Mutating a nanobody against PndC

The target is the post-segregation killing protein PndC from Enterobacteriaceae.

Target sequence: MTVSSTISVFCRDGVFRTVYCHLHGEPTWNGRILHTNYATGQLAEALVEHGDIRCLGPRCDKSAGHTLQNPVDGVTAYYGRDSGFRMDSEAREYRSFMEAIATESTEEVRFH

Starting nanobody, numbered sequentially along the chain: EVQLVESGGGLVQAGGSLRLSCVASGITISDDNMAWYRQPPGNERDWVATIRGRRLTYADSVKGRFTVSRDNAKNTLYLQMNSLEPEDTATYYCWDFDAFIWGQGTLVTVSS

Computed backbone of the complex, before any changes:
């Protein structure tokens, strides 16, 4: 059973952008990566820019050869950017954190 | 052996309905992100619909006519297609974004 999570970022344009994260949703795992590597608003906005995440890593810029099937170690794997297929994986926008919580369904941890 | 097997395709008149099935074996799909794609004759595969957790998304061309669902007890993904149009003619494939496998496809032909 996979432990999934939702990551919500309050962006500088005044909206919450929310993405799904499929793997390693345990609070201690994803929370540590977020705290260590995405602690500023700019870094957090960059993290969610490419939509839903299969696996969160310390870096989110695409490395050469990085794909969903063959991910580069330490690089966040995105369902849309890294799959090579057209799909709807964009971050969802909400007016408030409560709206995001009410709308997004996961079994697991919410980060912001 | 891990497989996805699509079924339920066939010949139908415009305005009709079909229900496609994608049965998984060798994996459990209940937590997986999955999608339906279709390939019209002589064209590339186009995205149709995605199921991600409880989140369902659809291509604009099928919204309101197609419904995706999943039956975890049967380990099966479904696509209910209503109000079919000749432009819906294609081979329909299911895809698992977390196991990285395609089904073999099922042909849907919609006649005028």

All structures and outcomes described here are computed predictions, untested by experiment.

The first design adds p.Thr57Asn and p.Phe100Ile to the starting nanobody, and the pair is expected to leave binding about as it is. In CDR3, Ile100 keeps the phenylalanine's packing against target Leu68 and Gln69, reaches target Arg54 and adds a backbone hydrogen bond to Gln69. CDR2 residue 57 only grazes target Asp88 in either form. The pose shifts, gaining polar contacts with Asp88 but losing framework packing on target Phe85 and Met87, so gains and losses may cancel. The starting nanobody remains the template, the best design so far on which the next is built.

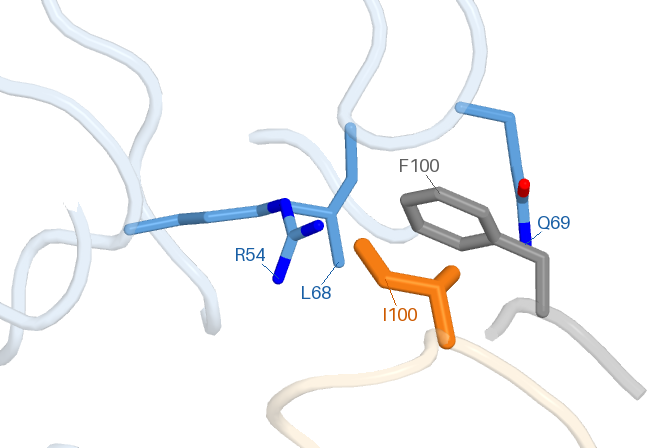
The p.Phe100Ile mutation, with the old side chain gray, the new one orange and target Arg54, Leu68 and Gln69 blue. Dashes in these pictures mark polar contacts in a single prediction; the text counts only contacts that most of the models share.

For the p.Arg55Asn variant, predicted binding to the target deteriorates. Arg55 in CDR2 lies against target Arg92, an apparently awkward meeting of positive charges, yet asparagine leaves the complex without a reliable pose. Arginines can stack through their flat guanidinium groups, and a short amide may be unable to replace that packing. Arg55 stays.

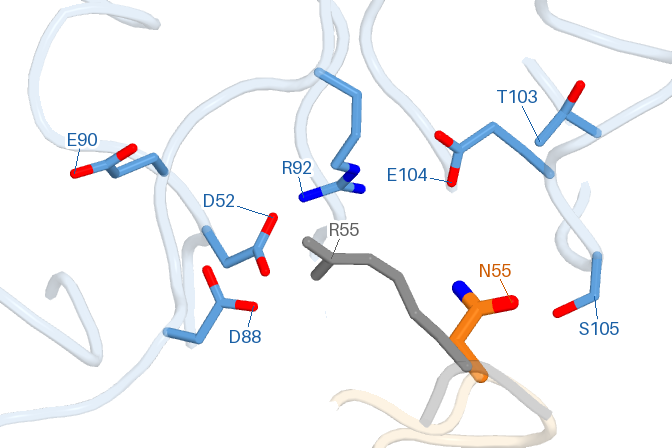
The p.Arg55Asn mutation, with target residues including Asp52, Arg92 and Glu104.

The p.Arg54Gly variant is predicted to bind more avidly than the template. The binder's Arg54, in CDR2, only brushes target Ser105, and glycine makes no lasting contact. Elsewhere, the backbone of binder Phe97 gains a hydrogen bond to the target's Arg54, and binder Arg52 is no longer close to the like charge of target Arg92. The benefit seems indirect, perhaps because glycine lets the loop settle differently. This design becomes the template.

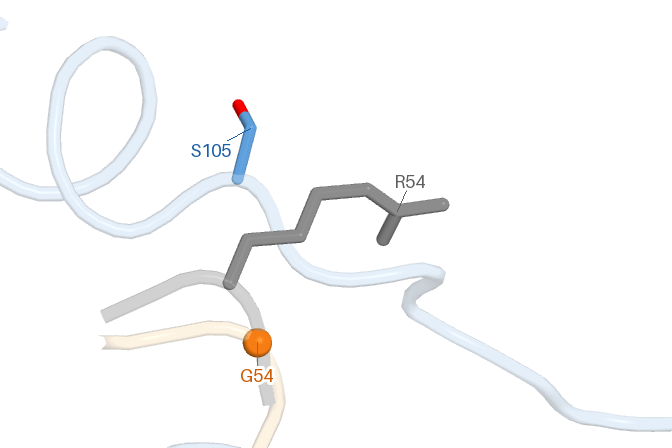
The p.Arg54Gly mutation beside target Ser105.

The mutation p.Phe100Leu is expected to weaken binding. Leucine touches the same target residues as phenylalanine now does: Arg54, Leu68 and Gln69. However, binder Asp98 trades its salt bridge to target Arg54 for a backbone hydrogen bond, and binder Trp47 and Arg52 lose some packing. In this template, a branched side chain may support the surrounding contacts less well than a flat ring. Phe100 is kept.

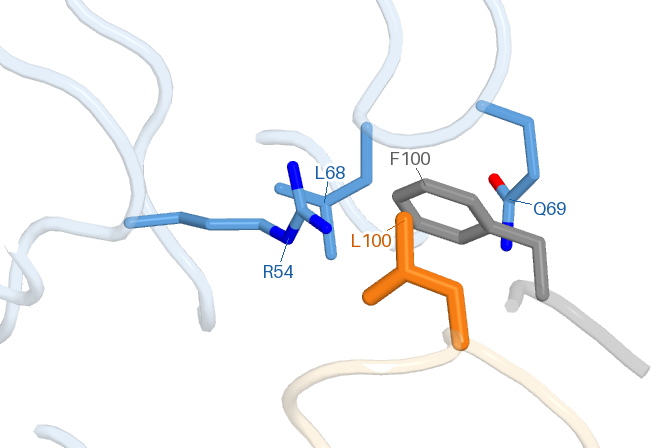
The p.Phe100Leu mutation with target Arg54, Leu68 and Gln69.

For the p.Asn33Trp variant, modelled binding deteriorates. Asn33 in CDR1 hydrogen bonds to target His22 and Tyr79, whereas tryptophan gives up those bonds and spreads over target Asp52, Tyr79, Met87 and Ser89. Binder Arg52 loses its packing on Asp52 and Tyr79, suggesting that the bulky indole gains its contacts by crowding a neighbor. The template is unchanged.

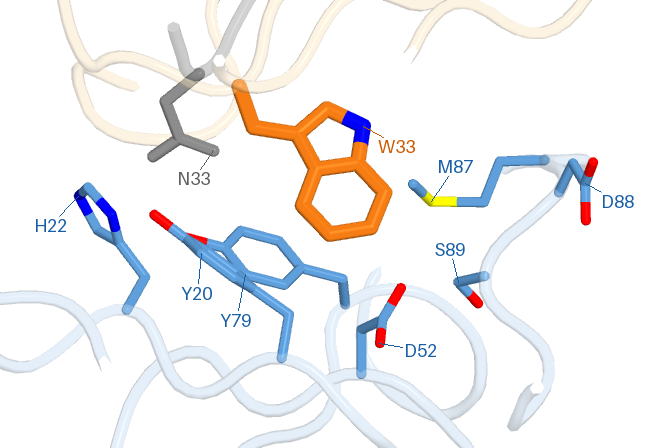
The p.Asn33Trp mutation, with target residues including His22, Asp52, Tyr79 and Met87.

The variant combining p.Asp31Leu and p.Phe100Met is predicted to bind less avidly than the template. Asp31 in CDR1 skims target Thr2 and His22, and leucine finds no stable partner. Met100 preserves the packing on target Arg54, Leu68 and Gln69, but, as with Leu100, binder Asp98 loses its salt bridge and binder Trp47 leaves target Met87. The resemblance points toward position 100, although the two effects cannot be separated. Neither mutation is retained.

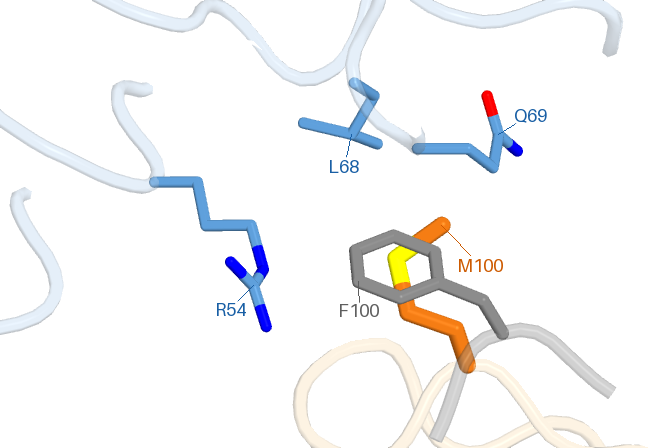
The p.Phe100Met mutation with target Arg54, Leu68 and Gln69.

The mutation p.Phe100Asn is expected to weaken binding. The small amide hydrogen bonds to target Gln69 but gives up the ring's packing on target Arg54, Leu68 and Gln69. Binder Asp98 gains hydrogen bonds to target Arg54 and Tyr79, while binder Phe97 loses its backbone bond to Arg54. On this template, the new polar contacts apparently fall short of repaying the losses, and the design is set aside.

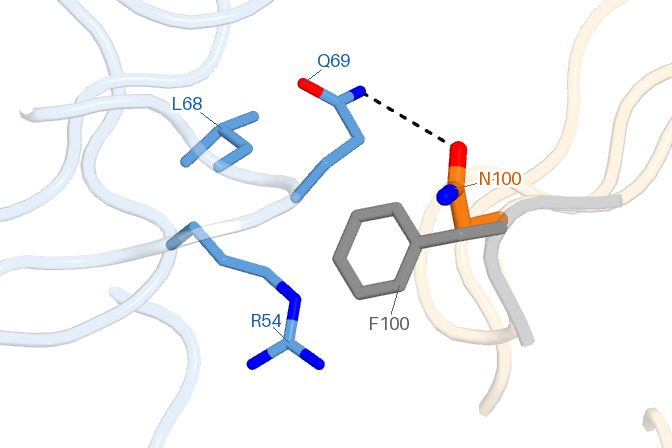
The p.Phe100Asn mutation with target Arg54, Leu68 and Gln69.

For the p.Arg55Ile variant, predicted binding deteriorates sharply. Where arginine rests against target Arg92, isoleucine offers a short, branched hydrocarbon with neither charge nor hydrogen bond donors. No dependable pose emerges, so the new contacts are unknown, but hydrophobicity alone seems a poor substitute. The template keeps Arg55.

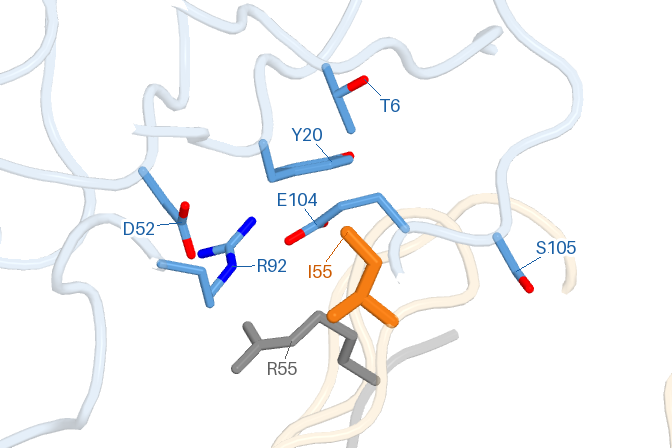
The p.Arg55Ile mutation, with target residues including Tyr20, Asp52 and Arg92.

The p.Asn33Ile variant is predicted to bind less avidly than the template. Hydrogen bonds to target His22 and Tyr79 give way to packing on target Tyr20 and Tyr79. As with tryptophan, binder Arg52 loses contact with Tyr79 and again approaches target Arg92. The cost may therefore lie partly in disturbing this arginine. The mutation is dropped.

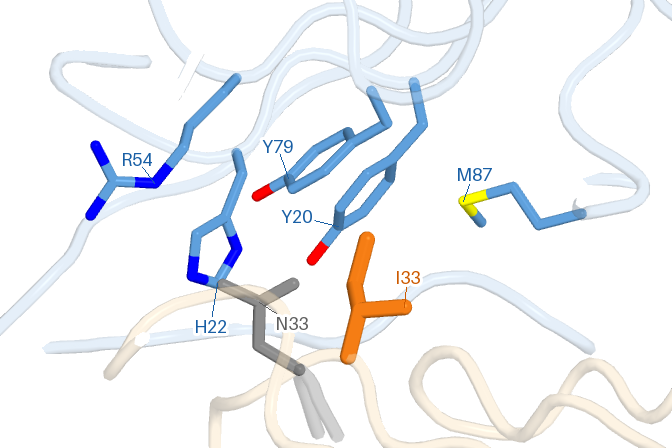
The p.Asn33Ile mutation, with target residues including Tyr20, His22 and Tyr79.

The mutation p.Arg52Ile is expected to improve binding. Arg52 in CDR2 packs against target Tyr20, Asp52 and Tyr79, forms a salt bridge with that aspartate and hydrogen bonds to the backbone of target Asp88. Isoleucine retains only the packing. A compact hydrophobic group plausibly suits the tyrosine rings, whereas arginine's polar bonds may not repay the cost of stripping water from its charge. This design, carrying Ile52 and Gly54, becomes the template.

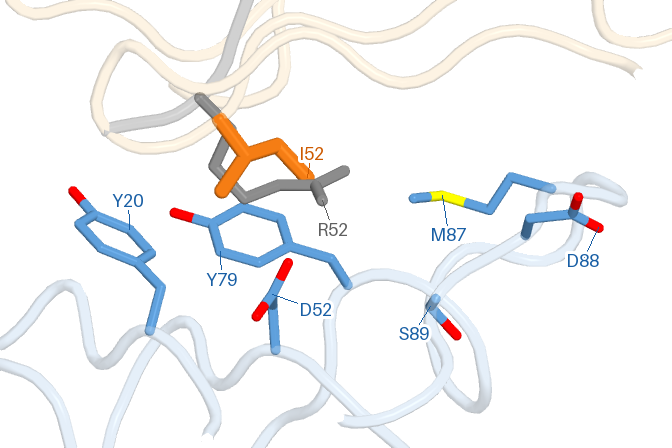
The p.Arg52Ile mutation, with target residues including Tyr20, Asp52, Tyr79 and Asp88.

For the variant with p.Gly53Leu and p.Phe100Thr, computed binding deteriorates greatly. In the template, Gly53 of CDR2 lightly touches target Tyr20 and Glu107, while binder Phe100 covers target Arg54, Leu68 and Gln69. The variant cannot be placed reliably on the target. Leucine may crowd CDR2, and threonine may sacrifice CDR3 packing, but neither can be blamed alone. Both are discarded.

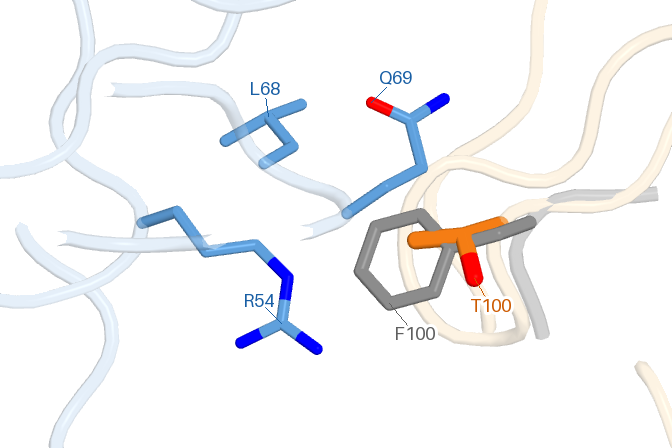
The p.Phe100Thr mutation with target Arg54, Leu68 and Gln69.

The p.Phe100Asn variant, now made with Ile52 present, is predicted to bind about as well as the template. Asparagine packs against target Gln69 alone, losing target Arg54 and Leu68. In possible compensation, binder Trp95 reaches target Ser83, and binder Asp98 gains packing on target His22 and a hydrogen bond to target Tyr79. The same mutation can thus fare differently in different backgrounds. With no clear gain, Phe100 stays.

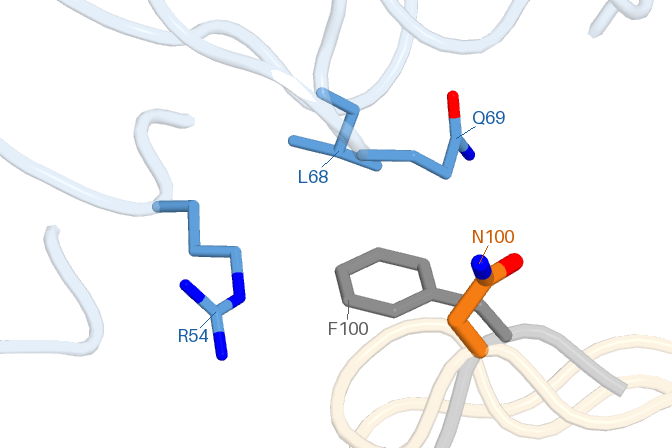
The p.Phe100Asn mutation beside target Arg54, Leu68 and Gln69.

The mutation p.Arg55Glu is expected to weaken binding severely. Reversing the charge next to target Arg92 might seem to invite a salt bridge, but no trustworthy pose results. The neighborhood also holds target Asp52 and Glu104, so it may favor a positive side chain overall and repel a carboxylate. The template stands.

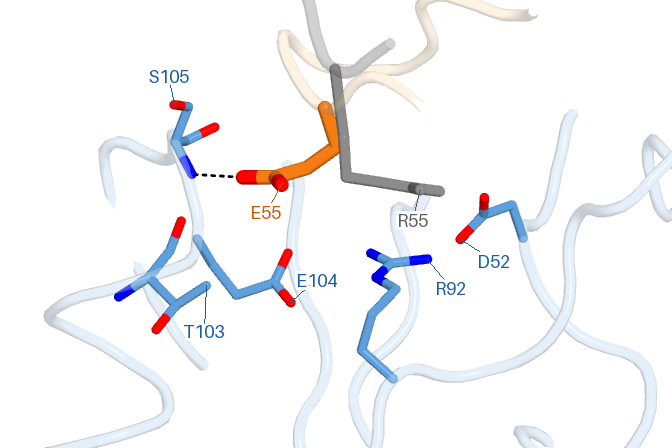
The p.Arg55Glu mutation, with target residues including Asp52, Arg92 and Glu104.

For the p.Asp31Asn variant, predicted binding persists essentially unchanged. Aspartate makes only glancing contact with target His22, and asparagine has no consistent partner. The charge at this peripheral position appears to matter little, and the template keeps Asp31.

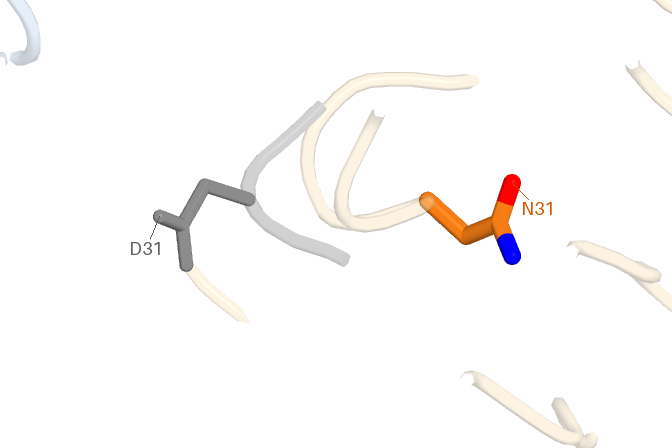
The p.Asp31Asn mutation, with the old binder laid onto the new pose and no target residue close enough to draw.

The variant with p.Gly53Ile and p.Arg55Asp is predicted to bind far less avidly than the template. It adds bulk where glycine skims target Tyr20 and Glu107, and puts a short acid where arginine meets target Arg92. There is no reliable pose to inspect. The earlier replacements of binder Arg55 suggest that its loss could suffice, although Ile53 may contribute. Neither mutation is carried forward.

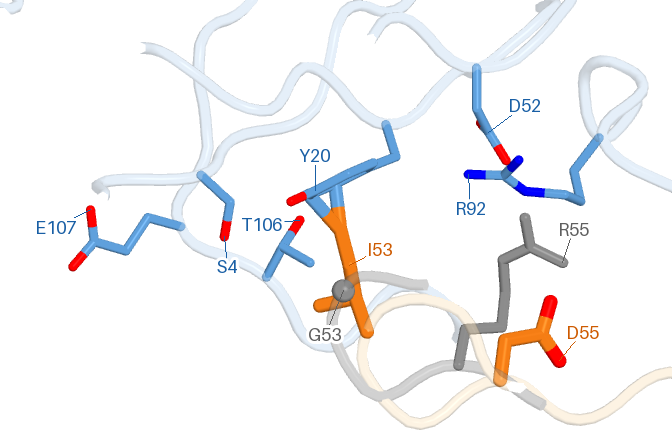
The p.Gly53Ile and p.Arg55Asp mutations, with target residues including Tyr20, Asp52, Arg92 and Glu107.

Together, p.Asn33Val and p.Met34Ile in CDR1 are expected to improve binding. Valine loses asparagine's hydrogen bond to target Tyr79 but still packs against it, and residue 34 has no persistent target contact in either form. The backbones of binder Asp31 and Gly53 gain hydrogen bonds to target His22 and Ser105, respectively. Binder Phe97 gains packing on target Ser83 while losing its backbone bond to target Arg54. Valine may fit because it is smaller than isoleucine or tryptophan, or because binder Arg52 is now gone; alternatively, Ile34 may reshape the loop from within. The credit belongs to the pair, which enters the template.

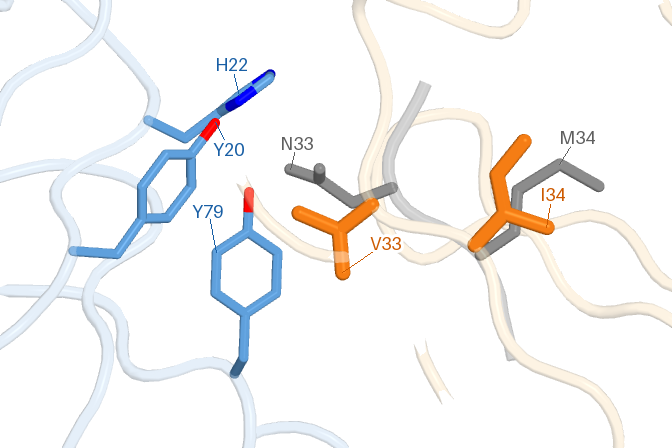
The p.Asn33Val and p.Met34Ile mutations with target Tyr20, His22 and Tyr79.

The best design overall carries p.Asn33Val, p.Met34Ile, p.Arg52Ile and p.Arg54Gly. It is predicted to bind far better than the starting nanobody, with a confidently modelled interface.

Final sequence: EVQLVESGGGLVQAGGSLRLSCVASGITISDDVIAWYRQPPGNERDWVATIIGGRLTYADSVKGRFTVSRDNAKNTLYLQMNSLEPEDTATYYCWDFDAFIWGQGTLVTVSS

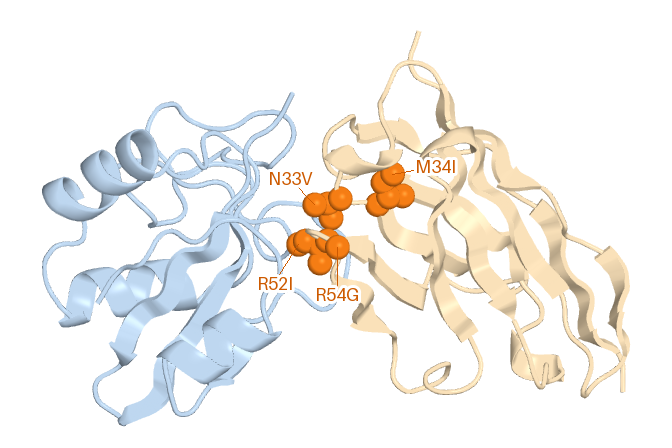
The final complex, with the target pale blue, the binder pale orange and the side chains that differ from the start as orange spheres.

Against PndC, the predictions favor a binder with an aromatic core. Binder Tyr37, Trp95, Phe97 and Trp102 gather around target Phe85, while binder Trp47, Thr50 and Phe97 meet target Met87. Binder Asp98 adds a salt bridge to target Arg54 and a hydrogen bond to target Tyr79. These positions are never varied, so their importance is inferred from contacts alone.

Near target Tyr20 and Tyr79, the predictions favor compact hydrophobic side chains on the binder: isoleucine at 52, and valine at 33 together with isoleucine at 34. They also favor glycine at 54 and a long, positive arginine at 55, which in the final model both lies against target Arg92 and forms a salt bridge with target Asp52. Phenylalanine is the safest choice at binder position 100, beside target Leu68 and Gln69, since replacements at best match it. Above all, the predictions argue against neutral or acidic replacements of Arg55 like those tried. They also disfavor larger hydrophobic residues at 33, at least alongside Arg52, and possibly bulk at 53, which is seen only in double mutants.